Designing an antibody Fv against a Cytophagales VOC domain protein

This site asks one binder to handle two kinds of chemistry. Aliphatic side chains on a helix and a strand offer nonpolar surface to cover, while aspartates, a glutamate and other polar groups need new partners wherever the binder displaces their water. The target is a VOC domain-containing protein from Cytophagales, possibly one domain of it, and the binder is an antibody Fv. Every structure here is predicted, and every effect comes from comparing computed interfaces, with nothing measured.

Target sequence: MDHSILNICLLVKDYNEAIDFYVQKLNFQLKEDTPISECKRWVTVTPGNKSECSIVLNKVDLDLEHLVGKQAGGKVLFIVQTSDVEQDYQLFLSKGVVIDQKPLNLPHGKVMIIRDLYGNKIDYIEK

Starting Fv: VH: QVQLVQSGAEVKKPGSSVKVSCKVSGGTFKYYAMNWVRQAPGQGLEWMGRINPYLGKTNYAQKFQGRVTITADESTSTAYMELSSLRSEDTAVYYCARFDSPVDAKIWGQGTMVTVSS VL: DIQMTQSPSSLSASVGDRVTITCQASQDISDVLNWYQHKPGKAPNLLISDASKLLTGVPSRFSGSGSGTHFTFTISSLQPEDIATYYCQHIGGSGERTFGQGTKLEIK

Structure prediction before any mutation:
């Protein structure tokens, strides 16, 4: 069976503001940015070069903007594995990233929950 | 306000090279592709190539492949287009432009006249 | 290697006239075609994206239509300020852009 998740889609209001937040605030890497048409771009970001799955930034039209930030119904949208969640916490705090849950030791690892620019929750886990 | 400010006019001999600069002021440089377009006297617009400053990825029009080099310097927020082996047909106004912005934020430089004459 | 061919290369019309410019692509480009207005001494100005989408602030007398290889740009009632050269333009999959040869529009 040769299936894998290639991308997950993130609804955004604007490509560039989302790129800036994810790259500058969260230290993601911009992987691809190619125009499809004048109004549409193929934009992917990744939390790191070891990630097999990347995030496609999917810009919505005005009538769907109310769904931005609400893809997971207020739950965690995706989980990032990190080697040092305390280091990530200090970085994100210095960048003004909203921290919903400071680093917390749990039996399965140390976890932290942050919010992106649209209020999506992202779980960081150190195992 | 984002502005694209280009270097001044140049006069060149056939066989030489020209390097035109395009400085971004009032906005973010590194995530936006910079495009180069020229217009020869009495001719239409002609796309030459682009660079994404963050990715370092360049794409060139087939016509200019091998003669054009587009580079970017994030520390100065400046993109460059160098055209080599100049001919009289390369006499044109050269523009830098950002096309990959939101539709209502397309931005062009003021143009740089390059004249190639003996 | 997509080529864009505009017709006519130049056009004279009177104020109030309906003006039509066509653009032919050498292969199917779906609706990935833009229309630019270029006035002397100014930067080119995007009027229509993706064959038919009118940009914010562009007068409603401008319109575009078409898909595939044949595209049409129309000014429903020509105004004196519409004197310009008009270009169709396609964006390829690697971000390359191809302009048509242009149509110079003049007022009689």
């Amino acid at each position: 069976m040769d299936h894998s998740i290639l991308n997950i889609c993130l609804l955004v209001k604007d490509y560039n503001e989302a790129i800036d937040f994810y790259v500058q605030k969260l230290n993601f890497q911009l992987k691809e940015d190619t125009p499809i048409s004048e109004c549409k771009r193929w934009v992917t970001v990744t939390p790191g070069n070891k990630s097999e799955c990347s995030i496609v930034l999917n810009k919505v039209d005005l009538d769907l903007e109310h769904l931005v930030g609400k893809q997971a119904g207020g739950k965690v949208l995706f989980i990032v594995q990190t080697s040092d969640v305390e280091q990530d916490y200090q970085l994100f705090l210095s960048k003004g990233v909203v921290i919903d849950q400071k680093p917390l030791n749990l039996p399965h690892g140390k976890v932290m929950i942050i919010r992106d620019l649209y209020g999506n929750k992202i779980d960081y886990i150190e195992k | 306000q984002v502005q694209l400010v280009q270097s001044g006019a140049e006069v060149k001999k056939p066989g030489s090279s020209v390097k035109v600069s395009c400085k971004v002021s009032g906005g973010t440089f590194k995530y936006y592709a910079m495009n180069w377009v020229r217009q020869a006297p009495g001719q239409g617009l002609e796309w030459m190539g682009r660079i994404n400053p963050y990715l370092g990825k360049t794409n060139y029009a087939q016509k200019f492949q091998g003669r054009v080099t587009i580079t970017a310097d994030e520390s100065t927020s400046t993109a460059y287009m160098e055209l080599s082996s100049l001919r009289s047909e390369d006499t044109a106004v050269y523009y830098c432009a950002r096309f990959d912005s939101p539709v209502d934020a397309k931005i062009w430089g003021q143009g740089t006249m390059v004249t190639v004459s003996s | 290697d997509i080529q864009m061919t505009q017709s006519p290369s130049s056009l004279s019309a009177s104020v109030g006239d309906r003006v039509t410019i066509t653009c032919q692509a050498s292969q199917d480009i779906s609706d990935v075609l833009n229309w630019y207005q270029h006035k002397p001494g100014k930067a080119p100005n995007l009027l229509i994206s993706d064959a038919s989408k009118l940009l914010t602030g562009v007068p409603s007398r401008f319109s575009g239509s078409g898909s595939g290889t044949h595209f049409t740009f129309t000014i429903s009632s020509l105004q004196p300020e519409d004197i310009a050269t008009y270009y169709c333009q396609h964006i390829g999959g690697s971000g390359e852009r191809t302009f048509g040869q242009g149509t110079k529009l003049e007022i009689k």

Numbering runs sequentially along each chain and follows no antibody scheme. In the starting model, heavy-chain Y31, Y32, Y54 and L55 cover target N16, I19, V23, Q24 and L30. The light chain and heavy-chain CDR-H3 meet the target stretch from P35 to C39. Each candidate is made from the template, the best design so far, and compared with it.

Heavy-chain N52Q, in CDR-H2, leaves predicted affinity about level. The asparagine only grazes target D33, whereas glutamine, one methylene longer, reaches it with a hydrogen bond. An amide is a reasonable partner for aspartate, but the new bond brings no clear gain in this design. The starting Fv remains the template.

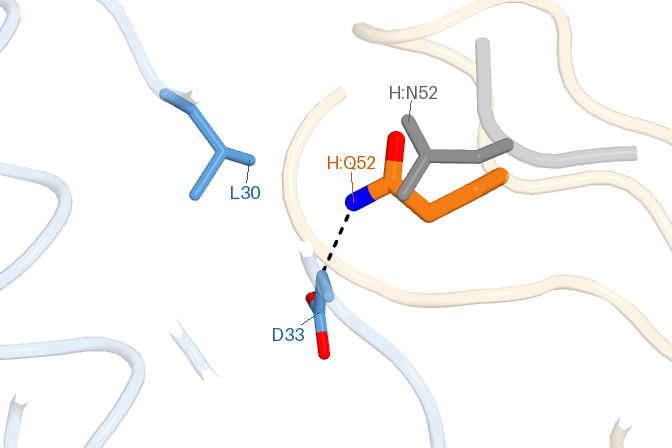
Heavy-chain N52Q beside target L30 and D33, with the old side chain in gray, the new one in orange and target residues in blue. These views use one predicted model apiece and draw its polar contacts as dashes; the text counts only contacts that most of the models share.

With light-chain I91N, in CDR-L3, predicted affinity falls sharply. The isoleucine lies against target P35, S37 and E38, where a strand runs into a loop. Asparagine is similar in size but polar, and probably makes a poor cover for the proline ring. The candidate has no reliably modelled binding position, so this reading rests on the old contacts alone.

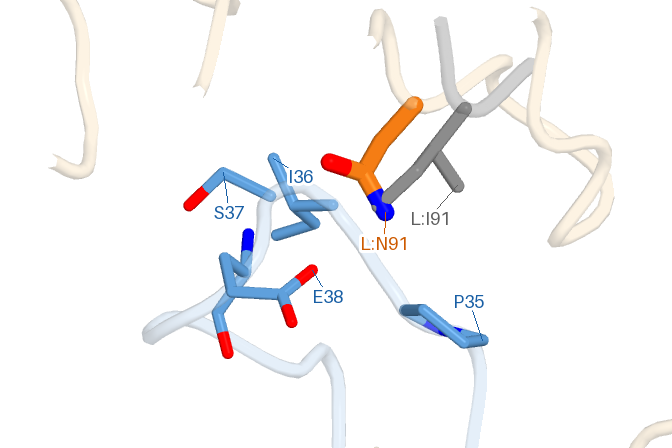
Light-chain I91N with target P35, I36, S37 and E38.

Light-chain D50G, in CDR-L2, scores below the template. The aspartate hydrogen-bonds to target S37 and to the backbone of target E38. Glycine has no side chain to accept these bonds and may also loosen the binder loop. The new complex is too uncertain to separate those explanations.

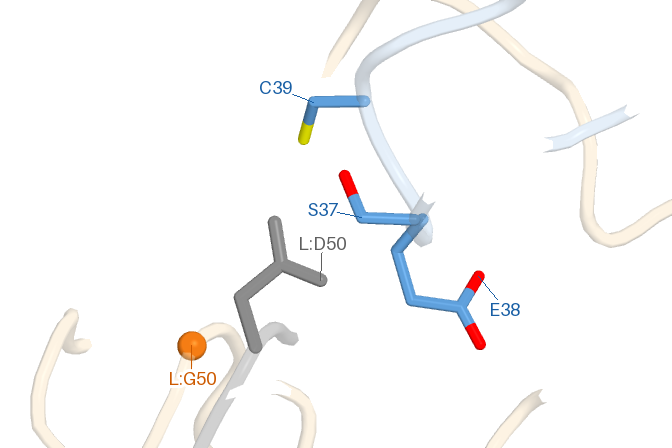
Light-chain D50G near target S37, E38 and C39.

Light-chain D50Y is expected to be a much weaker binder. Tyrosine can hydrogen-bond, but its hydroxyl sits at the far end of a large ring, unlikely to fall where the carboxylate meets target S37 and E38. Crowding may add to the loss, although the prediction settles on no dependable arrangement.

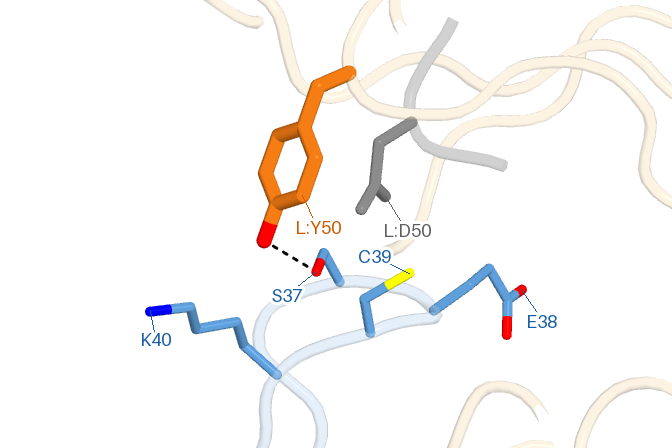
Light-chain D50Y with target S37, E38, C39 and K40.

Light-chain L55M, also in CDR-L2, is predicted to be harmless, with no real gain. The leucine has no consistent contact with the target, while the longer, flexible methionine reaches target C39. That added touch apparently contributes little, and the template keeps leucine.

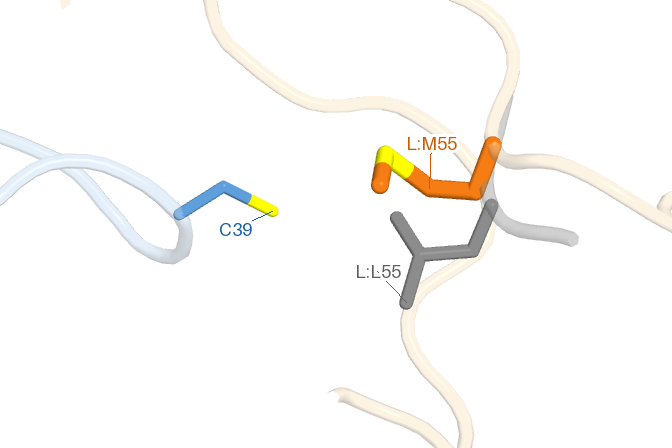
Light-chain L55M beside target C39, with the old binder laid onto the new pose.

The modelled interface deteriorates with heavy-chain P102V, in CDR-H3. The proline only brushes target D14 and N16, and the valine candidate cannot be placed with confidence, so direct contacts do not explain the result. Proline restricts the backbone, and it may hold this loop in a shape that suits the site.

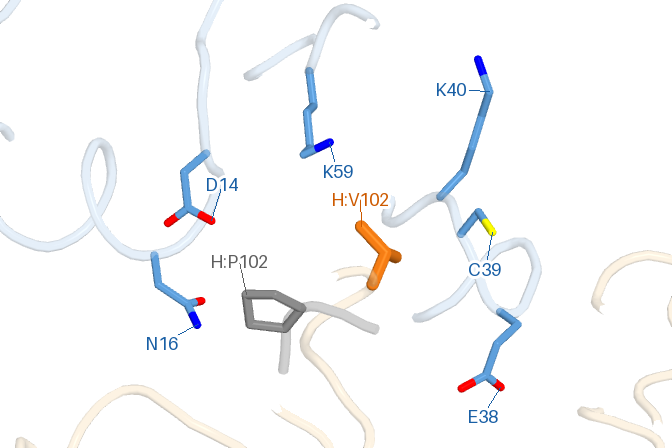
Heavy-chain P102V among target D14, N16, E38, C39, K40 and K59.

Light-chain V32F, in CDR-L1, scores far below the template. The valine rests against target S37. Phenylalanine keeps the nonpolar character but adds considerable volume, which suggests that there is too little room beside the serine. No trustworthy model of the new complex is available to confirm a clash.

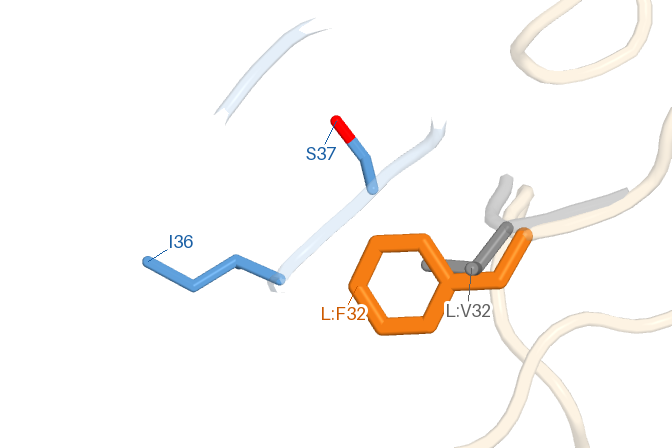
Light-chain V32F next to target I36 and S37.

Predicted affinity falls with light-chain D50A. A methyl group cannot reproduce the aspartate's hydrogen bonds to target S37 and the E38 backbone, and the candidate's placement is unresolved. Alanine has neither the flexibility of glycine nor the bulk of tyrosine, so the missing carboxylate is the simplest cause common to all of them.

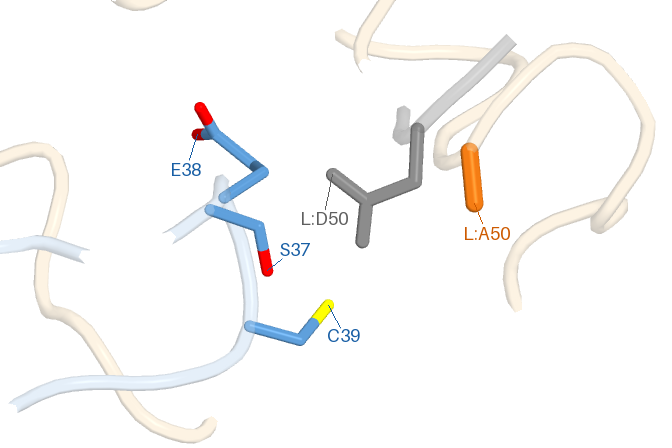
Light-chain D50A with target S37, E38 and C39.

Light-chain I91S is predicted to be very harmful. Serine removes most of the hydrocarbon that covers target P35, S37 and E38, and no convincing binding geometry emerges. Together with the asparagine result, this suggests that the position needs a substantial nonpolar side chain, even though some of its target neighbours are polar.

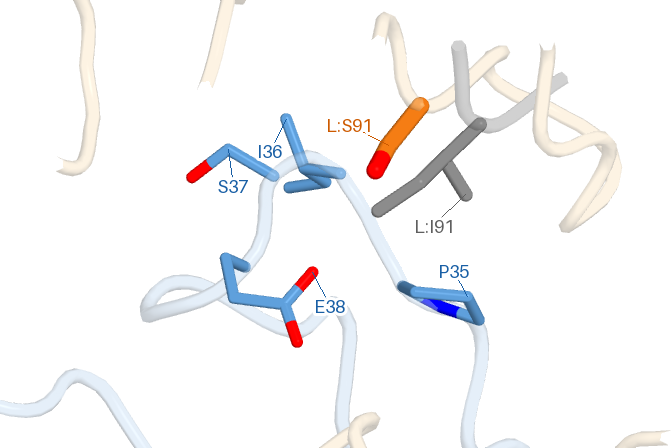
Light-chain I91S alongside target P35, I36, S37 and E38.

Light-chain D50K is expected to be a weaker binder. A positive charge near target E38 might look attractive, but the aspartate bonds to that residue's backbone and to target S37, presumably as an acceptor. Lysine's ammonium group can only donate. Its own contacts are uncertain, but every replacement tried here fits a need for a short hydrogen-bond acceptor.

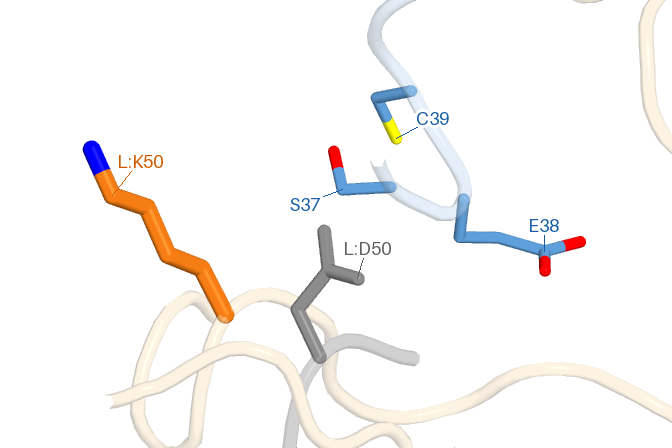
Light-chain D50K beside target S37, E38 and C39.

Heavy-chain K106R, in CDR-H3, scores about the same as the template. The lysine both lies against target E38 and forms a salt bridge with it. Arginine keeps the bridge but loses the packing, and heavy-chain V103 loses its contact with target C39. The preserved charge seems sufficient. The template is still the starting Fv.

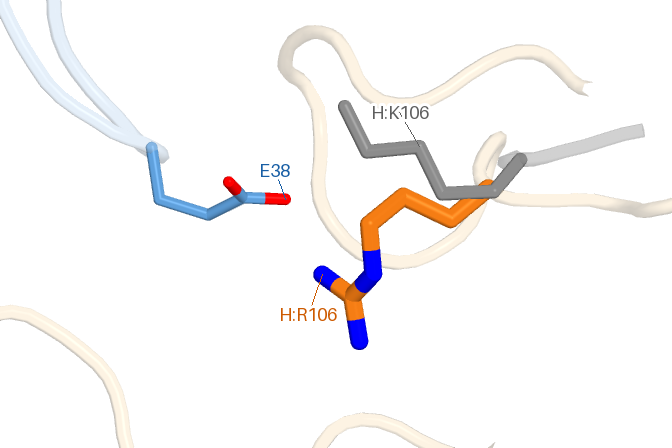
Heavy-chain K106R with target E38.

Predicted affinity rises with heavy-chain A33M, in CDR-H1. Alanine makes no stable contact, while methionine extends to target D33 and P35, plausibly filling unused space along the strand. Elsewhere, heavy-chain Y31 gains packing with target N16, and heavy-chain P102 takes over from V103 against target C39. Hydrogen bonds disappear between heavy-chain Y32 and target N16, and between heavy-chain D100 and target R41, the latter a backbone bond. The added packing appears to outweigh these losses, and this candidate becomes the template.

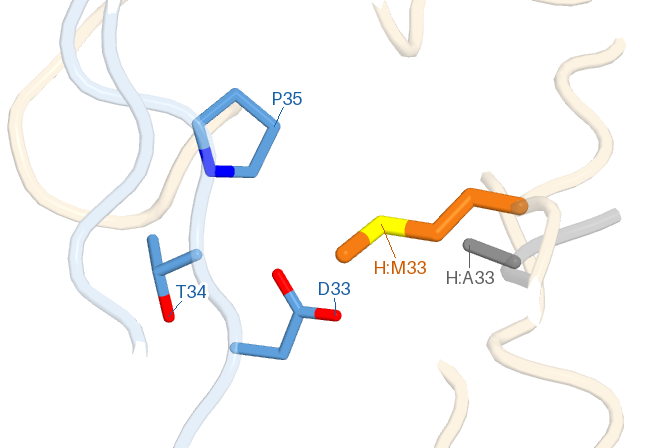
Heavy-chain A33M next to target D33, T34 and P35.

With light-chain R97P, in CDR-L3, the modelled interface deteriorates severely. The arginine forms a salt bridge with target E38, as heavy-chain K106 does. Proline removes that charge and also constrains the backbone. Either change could be responsible, and the prediction yields no firm complex to decide between them.

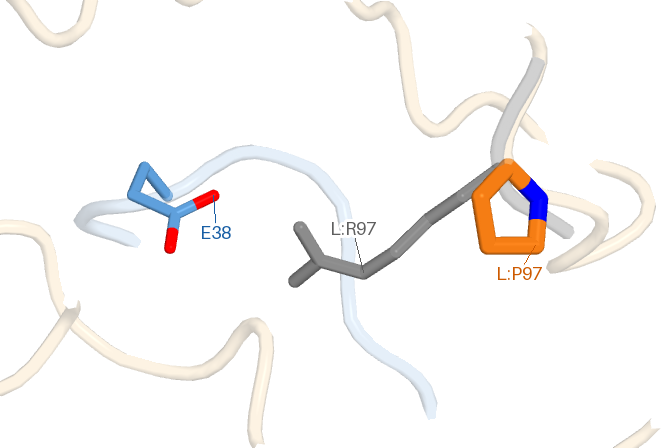
Light-chain R97P and target E38, with the variant laid onto the earlier design's pose.

Heavy-chain F99L, in CDR-H3, is predicted to be helpful. Both side chains only skim target E38, so contacts at the position itself do not explain the gain. Nearby, heavy-chain D100 comes to rest on target P35, while heavy-chain P102 leaves target C39. The smaller leucine may let the loop settle closer to the strand. The template now carries heavy-chain A33M and F99L.

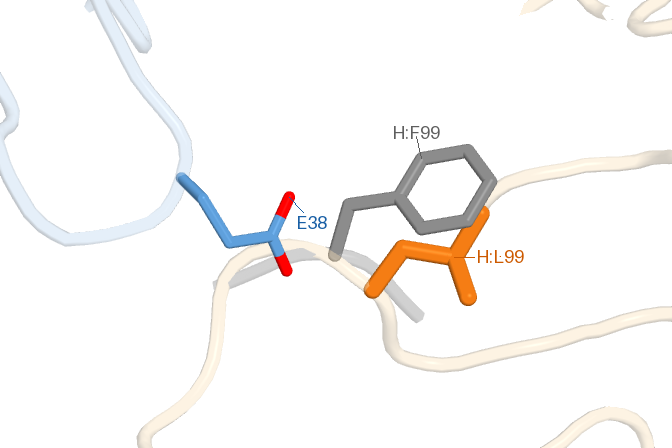
Heavy-chain F99L near target E38.

Heavy-chain Y31D, in CDR-H1, is expected to be a far weaker binder. The tyrosine lies along the target helix against N16, I19 and D20 and hydrogen-bonds to Q24. Aspartate retains only a backbone hydrogen bond to target N16, and a new bond from heavy-chain Y54 to target Q24 does not make up the difference. The likely cost is the loss of the ring's broad surface, perhaps compounded by a negative charge near target D20.

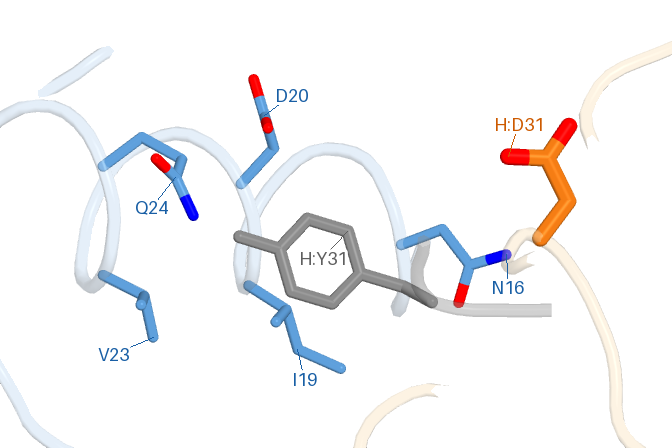
Heavy-chain Y31D with target N16, I19, D20, V23 and Q24.

Heavy-chain N52Q, made this time alongside the methionine and leucine already adopted, scores above the template. Asparagine makes only glancing contact with target L30 and D33. Glutamine hydrogen-bonds to D33 and now also packs against it, while heavy-chain K57 gains a hydrogen bond to target T34. The same replacement is neutral in the starting Fv, so its value appears to depend on the surroundings. Heavy-chain M33 also touches target D33 and could help position the glutamine, but no candidate separates its influence from that of heavy-chain L99. The glutamine joins the template.

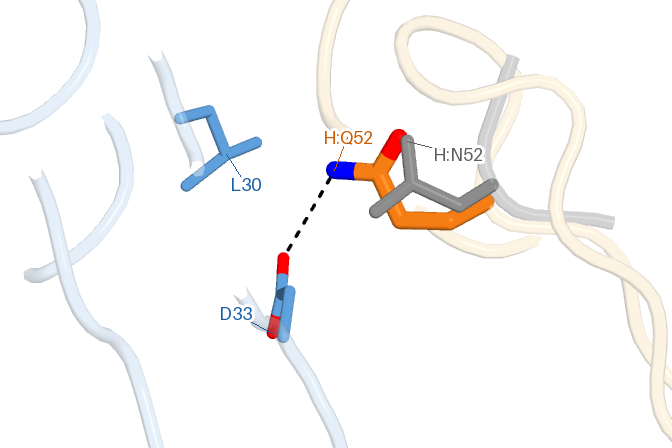
Heavy-chain N52Q with target L30 and D33.

Predicted affinity falls steeply with light-chain G95E, in CDR-L3. Glycine sits just within reach of target T34 and P35. Glutamate presses against T34, but heavy-chain D100 loses target P35 and light-chain S49 loses target E38. On the target helix, heavy-chain Y31 trades packing with N16 for V23 and Q24, while heavy-chain Y32 picks up N16. Such scattered changes suggest that making room for the side chain shifts the Fv, and the added charge may also suit this acidic site poorly. The template keeps glycine.

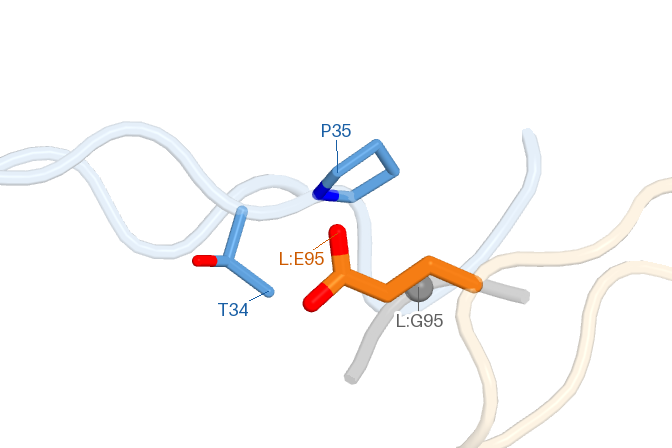
Light-chain G95E beside target T34 and P35.

The best design overall carries heavy-chain A33M, N52Q and F99L, with the light chain unchanged. It is expected to be a much stronger binder than the starting Fv, although its modelled interface is only moderately confident.

Final Fv: VH: QVQLVQSGAEVKKPGSSVKVSCKVSGGTFKYYMMNWVRQAPGQGLEWMGRIQPYLGKTNYAQKFQGRVTITADESTSTAYMELSSLRSEDTAVYYCARLDSPVDAKIWGQGTMVTVSS VL: DIQMTQSPSSLSASVGDRVTITCQASQDISDVLNWYQHKPGKAPNLLISDASKLLTGVPSRFSGSGSGTHFTFTISSLQPEDIATYYCQHIGGSGERTFGQGTKLEIK

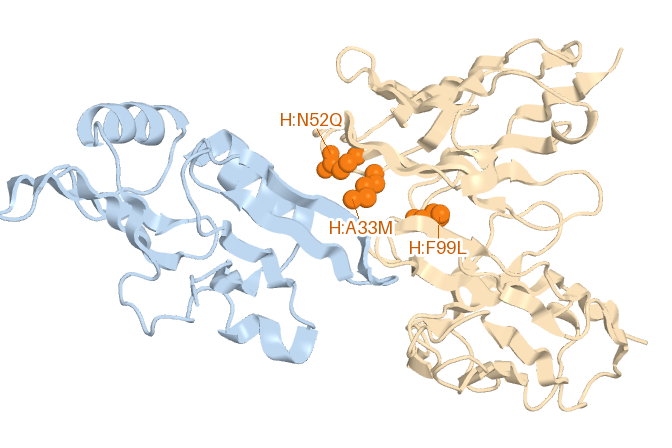
The whole final complex, with the target in pale blue, the binder in pale orange and the side chains that differ from the start as orange spheres.

The predictions favor a binder that covers the target helix with an aromatic side chain at heavy-chain 31 and reaches the target strand from D33 to P35 with longer, flexible ones. Methionine at heavy-chain 33 supplies packing, and glutamine at heavy-chain 52 supplies a hydrogen bond, with a predicted gain only once the other adopted replacements are present. Within heavy-chain CDR-H3, leucine is preferred to phenylalanine at 99 and proline to valine at 102, probably for the loop's shape.

Around target S37 and E38, the predictions favor keeping the starting chemistry. That means nonpolar isoleucine at light-chain 91, compact valine at light-chain 32, and positive partners for the glutamate: arginine at light-chain 97 and either lysine or arginine at heavy-chain 106. Aspartate at light-chain 50 outscores every alternative tried in the starting Fv, though its hydrogen bonds are not among the final model's contacts. The changes to avoid are polar residues at light-chain 91, large rings at light-chain 32 or 50, proline at light-chain 97, and acidic side chains in place of heavy-chain Y31 or light-chain G95.